The binder covers a patch of the potassium transporter TrkA made of several strands and their adjoining loops. Much of this surface is nonpolar, with a loop containing proline and glycine on one side and arginine and aspartate side chains among its polar features. The binder is an antibody Fv. All structures and outcomes described here come from computation, and none has been measured.

Target sequence: MAGQVPITETPLPGIGTQYTLSTTAGRAISVVAGRDGVRRIAFYNVDDPDACGPGVRLTRAEALALAELLAED

Starting design: VH: EVQLVESGGGLVQPGGSLRLSCAASGYTFDSYAINWVRQAPGKGLEWVGDILILFDEINYNQNFKDRFTISRDKSKNTAYLQMNSLRAEDTAVYYCARLDYFSPPGKISFYWGQGTLVTVSS VL: DIQMTQSPSSLSASVGDRVTITCRASESLIWDGTIVLNWFQQKPGKAPKLLIYSVSKLESGVPSRFSGSGSGTDFTLTISSLQPEDFATYYCHQMVSYPRAFGQGTKVEIK

Backbone model:
């Protein structure tokens, strides 16, 4: 798991595992690592998660590219 | 406490349409799915489909996917089952059920509404 | 799709009897090292309620006379000493894959 950032893992049988972390200003990021290789990402306010828009679905290649972008110096 | 109330059932002729609603109250929303399950008179439970709320990920029983559509209204905390091209064999009590997922491995909760009757007959 | 088959379809038993209901899945119900097989109880005129999750774990408030066991594809629900309030239909349920599925049900009648 990521170093000192707390991450909650929630199993989603038939789909994958959901990973959730909190960010600044009361927001959260949830990522579902699906067994189909698809990554699903949602950004939302912790106080009103149902108000989030649709998540984004990423292929494995797109998720790897995003990971490189986020790690860029 | 979680409470679910189905509505929208009634009598409809074959070929008709109905929209069922599942209104939720008394809970906060996290990782959960709203399931639609039906039960024909004197018969067993049949899974119709679900929606994983945070991602709007919808899954259907193959038998219904060409006639039934699952959706939700984010502003009303309500899930819907749109049923089209109804047939006599669609006569059933329709339940919505909330499946909550938890971080501890294998722990779940399942909450059911009381159901709404749909009758399809001439 | 995973087929769920229960037996028997119905049974009659007396108060105090040990009752066993079986459920067979057409494919393994293992998800990431955990078996995702649930049991529901439905009393006449009522919505179902969760009885047992993950094969053998009792839902809160469920009496200890209920137990579940099994592995892979073969599962049992046992009521060690049947009580009058256990008159109901019992369903097994898999959520290891989509589509989700219930068994056809087992009706338990008190003699």
């Amino acid at each position: 798991m990521a170093g000192q950032v707390p991450i909650t893992e929630t199993p989603l049988p038939g789909i994958g595992t959901q990973y959730t972390l909190s960010t600044t200003a009361g927001r959260a990021i949830s990522v579902v690592a699906g067994r189909d290789g698809v990554r699903r990402i949602a950004f939302y306010n912790v106080d009103d998660p149902d108000a989030c828009g649709p998540g984004v679905r990423l292929t494995r290649a797109e998720a790897l590219a995003l990971a490189e972008l986020l790690a860029e110096d | 406490e979680v409470q679910l109330v189905e509505s929208g059932g009634g009598l409809v002729q074959p070929g008709g349409s109905l929209r069922l609603s599942c209104a939720a109250s008394g809970y906060t929303f996290d990782s959960y799915a709203i399931n639609w399950v039906r039960q024909a008179p004197g018969k067993g439970l049949e899974w119709v489909g679900d929606i994983l709320i945070l991602f709007d990920e919808i899954n259907y029983n193959q038998n219904f996917k060409d006639r039934f559509t699952i959706s939700r209204d984010k502003s009303k905390n309500t899930a819907y089952l749109q049923m089209n091209s109804l047939r006599a064999e669609d006569t059933a009590v329709y339940y919505c059920a909330r499946l909550d997922y938890f971080s501890p491995p294998g722990k779940i909760s399942f909450y059911w509404g009381q159901g709404t009757l749909v009758t399809v007959s001439s | 799709d995973i087929q769920m088959t229960q037996s028997p379809s119905s049974l009659s038993a007396s108060v105090g009897d040990r009752v066993t209901i079986t459920c067979r899945a057409s494919e393994s119900l293992i998800w990431d090292g955990t078996i995702v097989l649930n049991w529901f109880q439905q009393k006449p005129g009522k919505a179902p309620k969760l009885l047992i999750y993950s094969v053998s774990k009792l839902e809160s408030g469920v009496p200890s006379r209920f137990s579940g066991s099994g592995s892979g594809t073969d599962f049992t629900l046992t009521i060690s000493s049947l009580q009058p309030e256990d008159f109901a239909t019992y369903y097994c349920h898999q959520m290891v894959s989509y589509p989700r599925a219930f068994g056809q049900g087992t009706k338990v009648e008190i003699k």

Numbering is sequential along each chain. Binder residues are marked heavy or light, and all others belong to the target. Each trial is compared with the reference, the best design so far.

## Trial 1: heavy Phe55 to Leu

In CDR-H2, heavy Phe55 lies against target Ser30, Val32, Arg40, Ile41 and Ala42. With leucine in its place, the design is predicted to bind worse, and the starting design remains the reference. The leucine meets Ile15, Val32 and Gly34, while heavy Leu54 loses Tyr44. The cost may come from this shift of the loop more than from the smaller side chain itself.

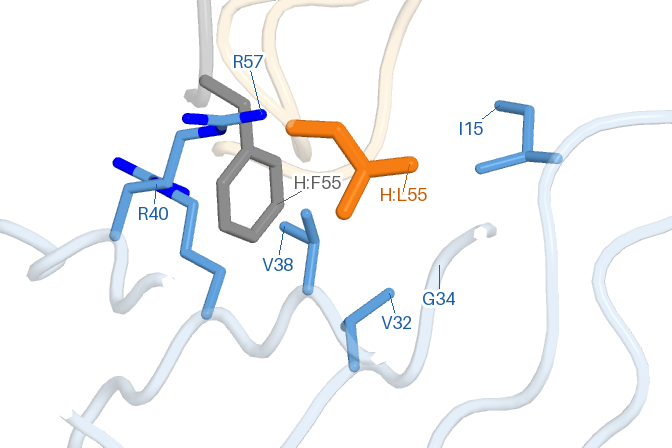
Heavy Phe55 (gray) to Leu (orange), with target Ile15, Val32 and Gly34 in blue and the old binder overlaid on the new pose. These views use one predicted model apiece and draw its polar contacts as dashes; only those that persist from model to model count as bonds in the text.

## Trial 2: light Met95 to Ile

This mutation puts isoleucine at light Met95, a CDR-L3 residue resting on target Pro13. The predicted effect is positive, and the variant becomes the reference. The isoleucine only grazes Pro13 and Gly14, but heavy Thr28 now reaches Pro49, and heavy Asp30 touches and hydrogen-bonds to Tyr44. Local contacts do not explain the gain, which may reflect a change in how the Fv sits.

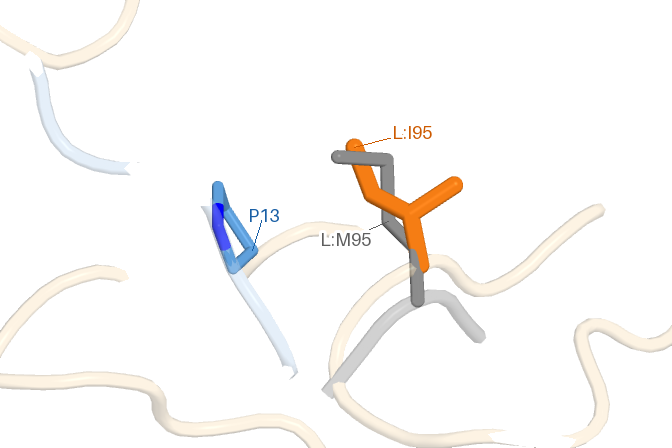
Light Met95 to Ile, beside target Pro13.

## Trial 3: heavy Asp30 to Pro

Heavy Asp30 in CDR-H1 hydrogen-bonds to Tyr44 and lies against both that residue and Pro49. With proline here, predicted binding is stronger, and the mutation is carried forward. Proline keeps both packing partners and trades the bond to Tyr44 for a backbone hydrogen bond to Gln18, while heavy Thr28 gains one to Asp50. The ring may steady the loop, and removing a negative charge near Asp50 could also help.

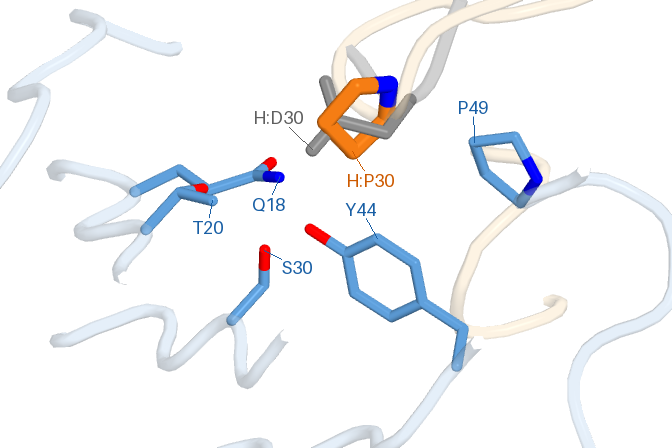
Heavy Asp30 to Pro, with target Gln18, Tyr44 and Pro49.

## Trial 4: heavy Tyr101 to Ile

Isoleucine replaces heavy Tyr101, the CDR-H3 residue covering target Leu12 and Pro13. The variant is predicted to bind far worse and is set aside. The new side chain touches Thr10 and Pro13 but leaves Leu12, and CDR-H1 rearranges, losing hydrogen bonds to Gln18 and Asp50. A short, branched side chain probably cannot stand in for the broad face of the ring.

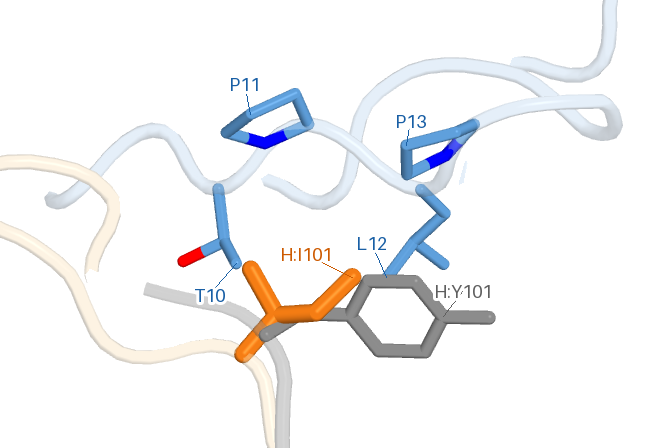
Heavy Tyr101 to Ile, with target Thr10, Leu12 and Pro13.

## Trial 5: heavy Leu54 to Trp

Heavy Leu54 in CDR-H2 sits among Ala42, Tyr44, Pro49 and Cys52. Enlarging it to tryptophan has a negative predicted effect, so leucine stays. Tryptophan keeps these partners except Ala42, and heavy Pro30 loses its contacts with Gln18 and Pro49. The indole seems too bulky to settle here without disturbing the neighbouring loop.

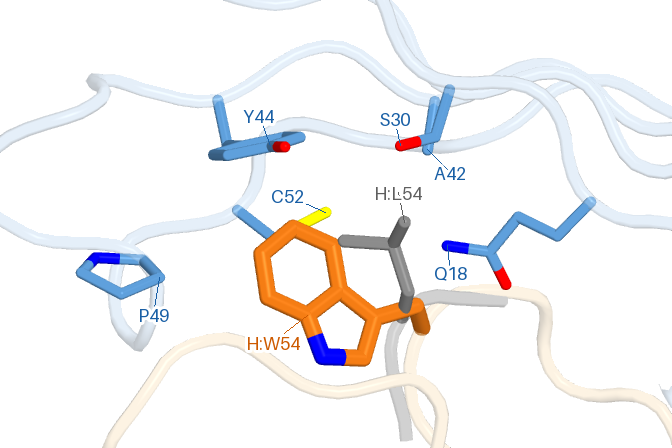
Heavy Leu54 to Trp, among target Ala42, Tyr44, Pro49 and Cys52.

## Trial 6: light Trp31 to Phe

In CDR-L1, light Trp31 spans the target from Leu12 through Gly16 and also meets Arg35. Phenylalanine leaves predicted binding about the same, and the reference stands. The smaller ring gives up Gly14 and Ile15 but retains Leu12, Pro13, Gly16 and Arg35, which appears to be enough.

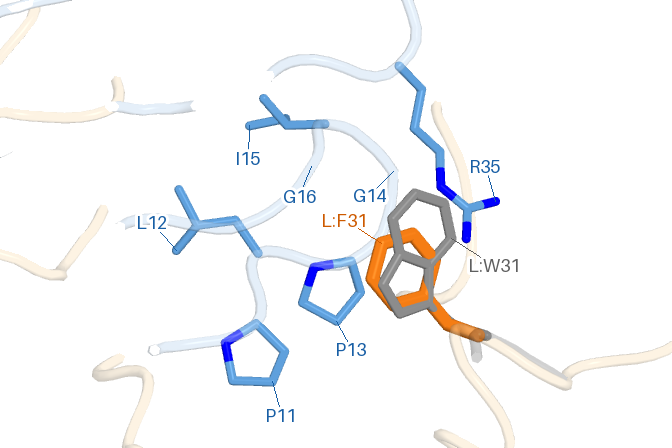
Light Trp31 to Phe, with target Leu12 through Gly16 and Arg35.

## Trial 7: heavy Phe55 to Leu

The mutation of trial 1 recurs in a reference that now carries light Ile95 and heavy Pro30, with the phenylalanine still on target Ser30, Val32, Arg40, Ile41 and Ala42. The predicted effect is roughly neutral, and the mutation is not adopted. Leucine holds Val32 and Arg40, and this time heavy Leu54 keeps Tyr44. The intervening mutations may stabilize the pose enough to accommodate a smaller hydrophobic residue.

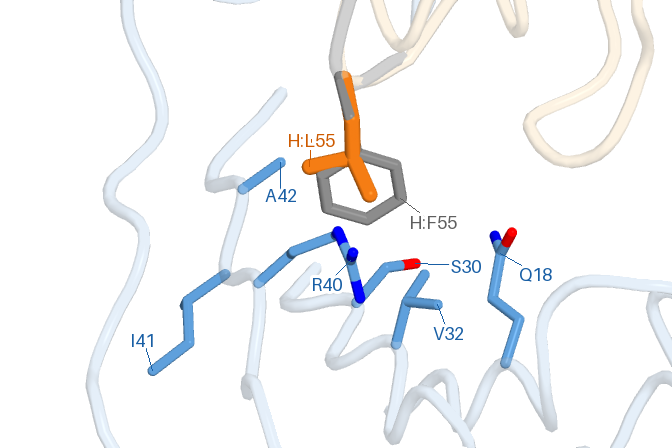
Heavy Phe55 to Leu, with target Ser30, Val32, Arg40 and Ala42.

## Trial 8: heavy Ser31 to Arg

Heavy Ser31 in CDR-H1 makes only light contact with Thr10 and Gln18. When it becomes arginine, predicted binding is much weaker, and serine is retained. The arginine finds no lasting partner. Although heavy Phe102 gains Pro11 and Pro13, CDR-H2 loses contacts with target Pro49 and Ser30, and heavy Ser103 loses its hydrogen bond to the Glu9 backbone. Such widespread changes suggest that there is little room for a long, charged side chain.

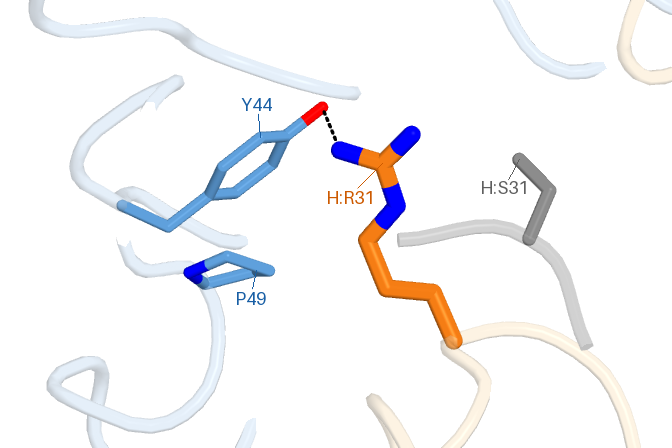
Heavy Ser31 to Arg, with target Tyr44 and Pro49 and the old binder overlaid on the new pose.

## Trial 9: light Tyr98 to Ala

Light Tyr98 in CDR-L3 rests on Gly14 and Ile15. Cutting it back to alanine gives a design that is predicted to bind worse and is not kept. Alanine makes no stable contact, and the hydrogen bonds from light Arg100 to the Pro13 backbone and from heavy Thr28 to Asp50 disappear. Glycine leaves its backbone exposed, so a large, flat side chain is probably well suited to covering it.

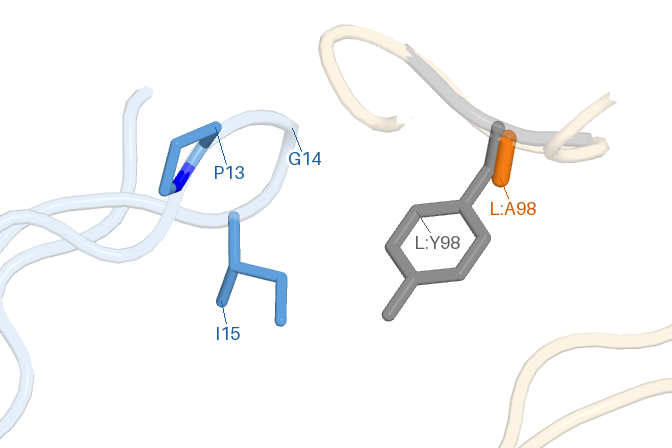
Light Tyr98 to Ala, with target Pro13, Gly14 and Ile15.

## Trial 10: heavy Tyr101 to Thr

Here a small, polar threonine replaces the heavy Tyr101 ring over Leu12 and Pro13. The predicted effect is strongly negative, leaving the reference unchanged. Threonine hydrogen-bonds to the Pro11 backbone but loses both packing contacts, and CDR-H1 loses bonds to Gln18 and Asp50. The new polar contact apparently cannot repay the loss of nonpolar cover.

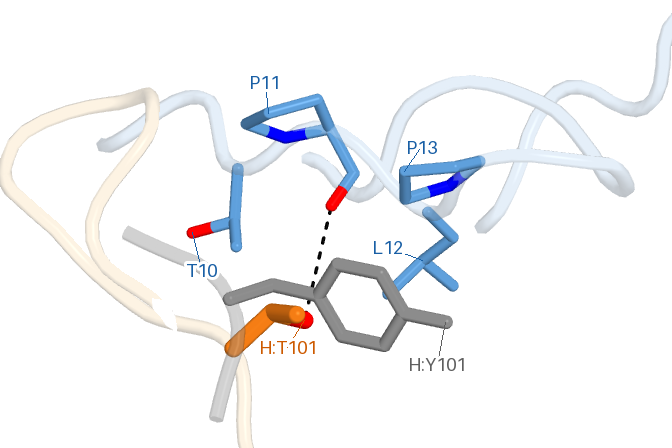
Heavy Tyr101 to Thr, with target Pro11, Leu12 and Pro13.

## Trial 11: heavy Phe55 to Asn

Asparagine takes the place of heavy Phe55 on the strand surface formed by target Ser30, Val32, Arg40, Ile41 and Ala42. Predicted binding is weaker, so phenylalanine remains. Asparagine touches Val32 and Arg40, and despite new contacts elsewhere, heavy Pro30 and heavy Leu54 both lose Pro49. Since leucine has the same partners in trial 7 without a penalty, the polar amide is the likely liability.

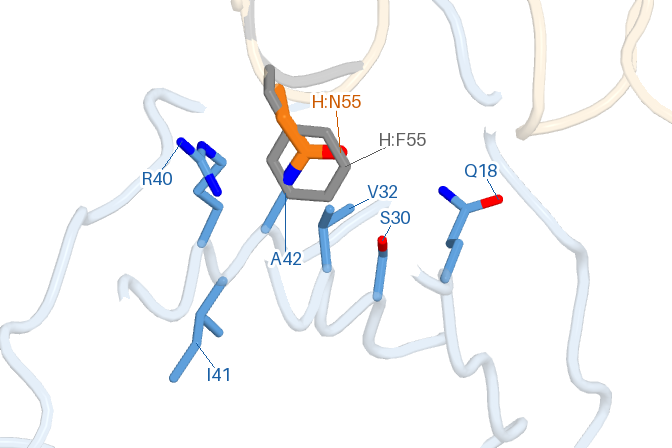
Heavy Phe55 to Asn, with target Ser30, Val32, Arg40 and Ala42.

## Trial 12: heavy Tyr101 to Leu

This trial offers Leu12 and Pro13 a hydrophobic leucine in place of heavy Tyr101. The design is predicted to bind much worse and is discarded. Leucine reaches both residues, yet heavy Pro30 loses its bond to Gln18 and heavy Leu54 leaves Pro49 and Cys52. The size and flatness of an aromatic ring may therefore help position the rest of the heavy chain.

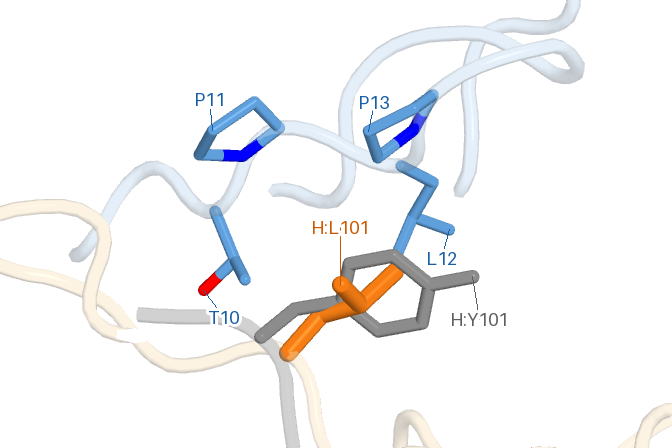
Heavy Tyr101 to Leu, beside target Leu12 and Pro13.

## Trial 13: light Tyr98 to Thr

Light Tyr98, which covers Gly14 and Ile15, becomes threonine, another residue with a hydroxyl group. The predicted effect is negative, and tyrosine is kept. Like alanine, threonine has no persistent contact with the target, and heavy Thr28 again loses its bond to Asp50. Both replacements seem too short for this position.

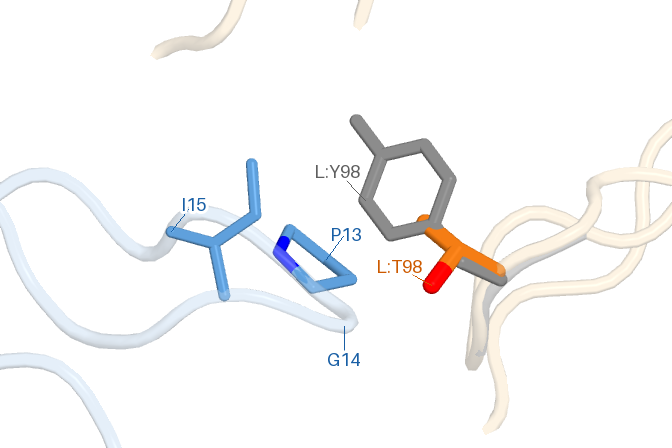
Light Tyr98 to Thr, with target Pro13, Gly14 and Ile15.

## Trial 14: heavy Glu57 to Leu

Heavy Glu57 in CDR-H2 lies along target Arg40 and forms salt bridges with it and with target Arg57. The leucine variant is predicted to bind better and becomes the reference. Leucine gives up the salt bridges but stays against Arg40 and adds Ile15. Meanwhile heavy Phe102 gains Pro11 and Pro13, and heavy Ser103 loses its bond to the Glu9 backbone. Surface salt bridges often contribute little because water competes for the charges, so the added nonpolar contact plausibly outweighs them.

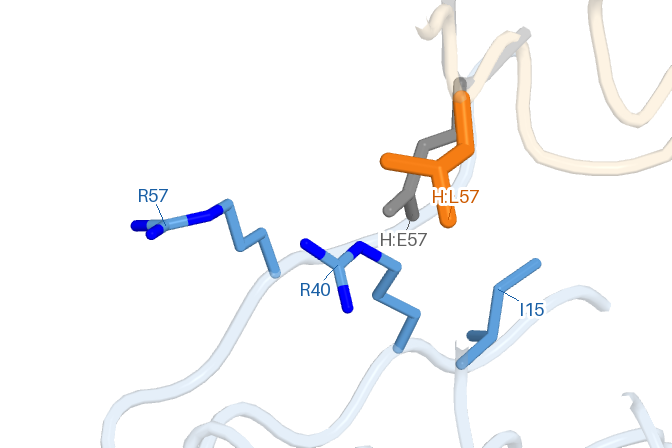
Heavy Glu57 to Leu, with target Ile15, Arg40 and Arg57.

## Trial 15: heavy Tyr101 to Phe

This mutation removes the hydroxyl from heavy Tyr101, which still lies on Leu12 and Pro13. Predicted binding is essentially unchanged, and the reference keeps tyrosine. Phenylalanine preserves both contacts, and heavy Lys74 picks up Gly53. Set beside isoleucine, threonine and leucine, this result points to the aromatic ring as the important feature.

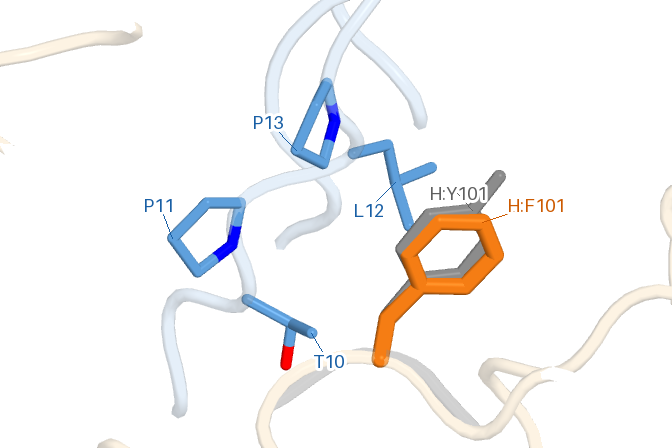
Heavy Tyr101 to Phe, beside target Leu12 and Pro13.

## Trial 16: light Trp31 to Tyr

Tyrosine replaces light Trp31 against Leu12 through Gly16 and Arg35. The variant is predicted to bind about as well as the reference, which is retained. Tyrosine touches Pro11, Pro13 and Arg35 and hydrogen-bonds to the Gly16 backbone, perhaps offsetting its narrower coverage. The position seems to accept different aromatic rings.

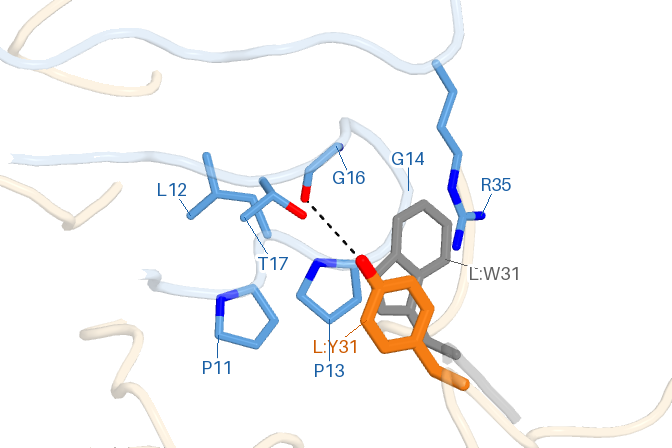
Light Trp31 to Tyr, with target Pro11, Pro13, Gly16 and Arg35.

## The resulting design

The best design is that of trial 14, combining light Met95 to Ile, heavy Asp30 to Pro and heavy Glu57 to Leu. It is predicted to bind far better than the starting design, and its interface is modelled with confidence.

Final design: VH: EVQLVESGGGLVQPGGSLRLSCAASGYTFPSYAINWVRQAPGKGLEWVGDILILFDLINYNQNFKDRFTISRDKSKNTAYLQMNSLRAEDTAVYYCARLDYFSPPGKISFYWGQGTLVTVSS VL: DIQMTQSPSSLSASVGDRVTITCRASESLIWDGTIVLNWFQQKPGKAPKLLIYSVSKLESGVPSRFSGSGSGTDFTLTISSLQPEDFATYYCHQIVSYPRAFGQGTKVEIK

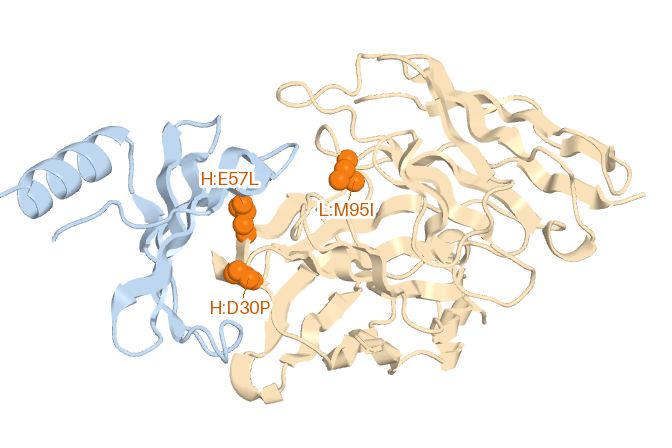
The whole final complex, with the target pale blue, the binder pale orange and the side chains that differ from the start as orange spheres.

Around target Leu12 through Gly16, the predictions favor aromatic side chains. Heavy position 101 is especially demanding, accepting tyrosine or phenylalanine but none of the nonaromatic residues tried. Light position 98 prefers tyrosine to short side chains, whereas light position 31 takes tryptophan, phenylalanine or tyrosine. Isoleucine is favored over methionine at light position 95, possibly indirectly. Light Val96 and light Arg100 hydrogen-bond to the target backbone here, though neither is tested.

Across the neighbouring strands and toward Pro49, the predictions favor hydrophobic residues of fitting size: proline at heavy position 30, leucine at heavy positions 54 and 57, and phenylalanine at heavy position 55, where tolerance of leucine depends on the rest of the design. They argue against tryptophan at heavy position 54, polar asparagine at heavy position 55, and a long, charged arginine in place of the small heavy Ser31.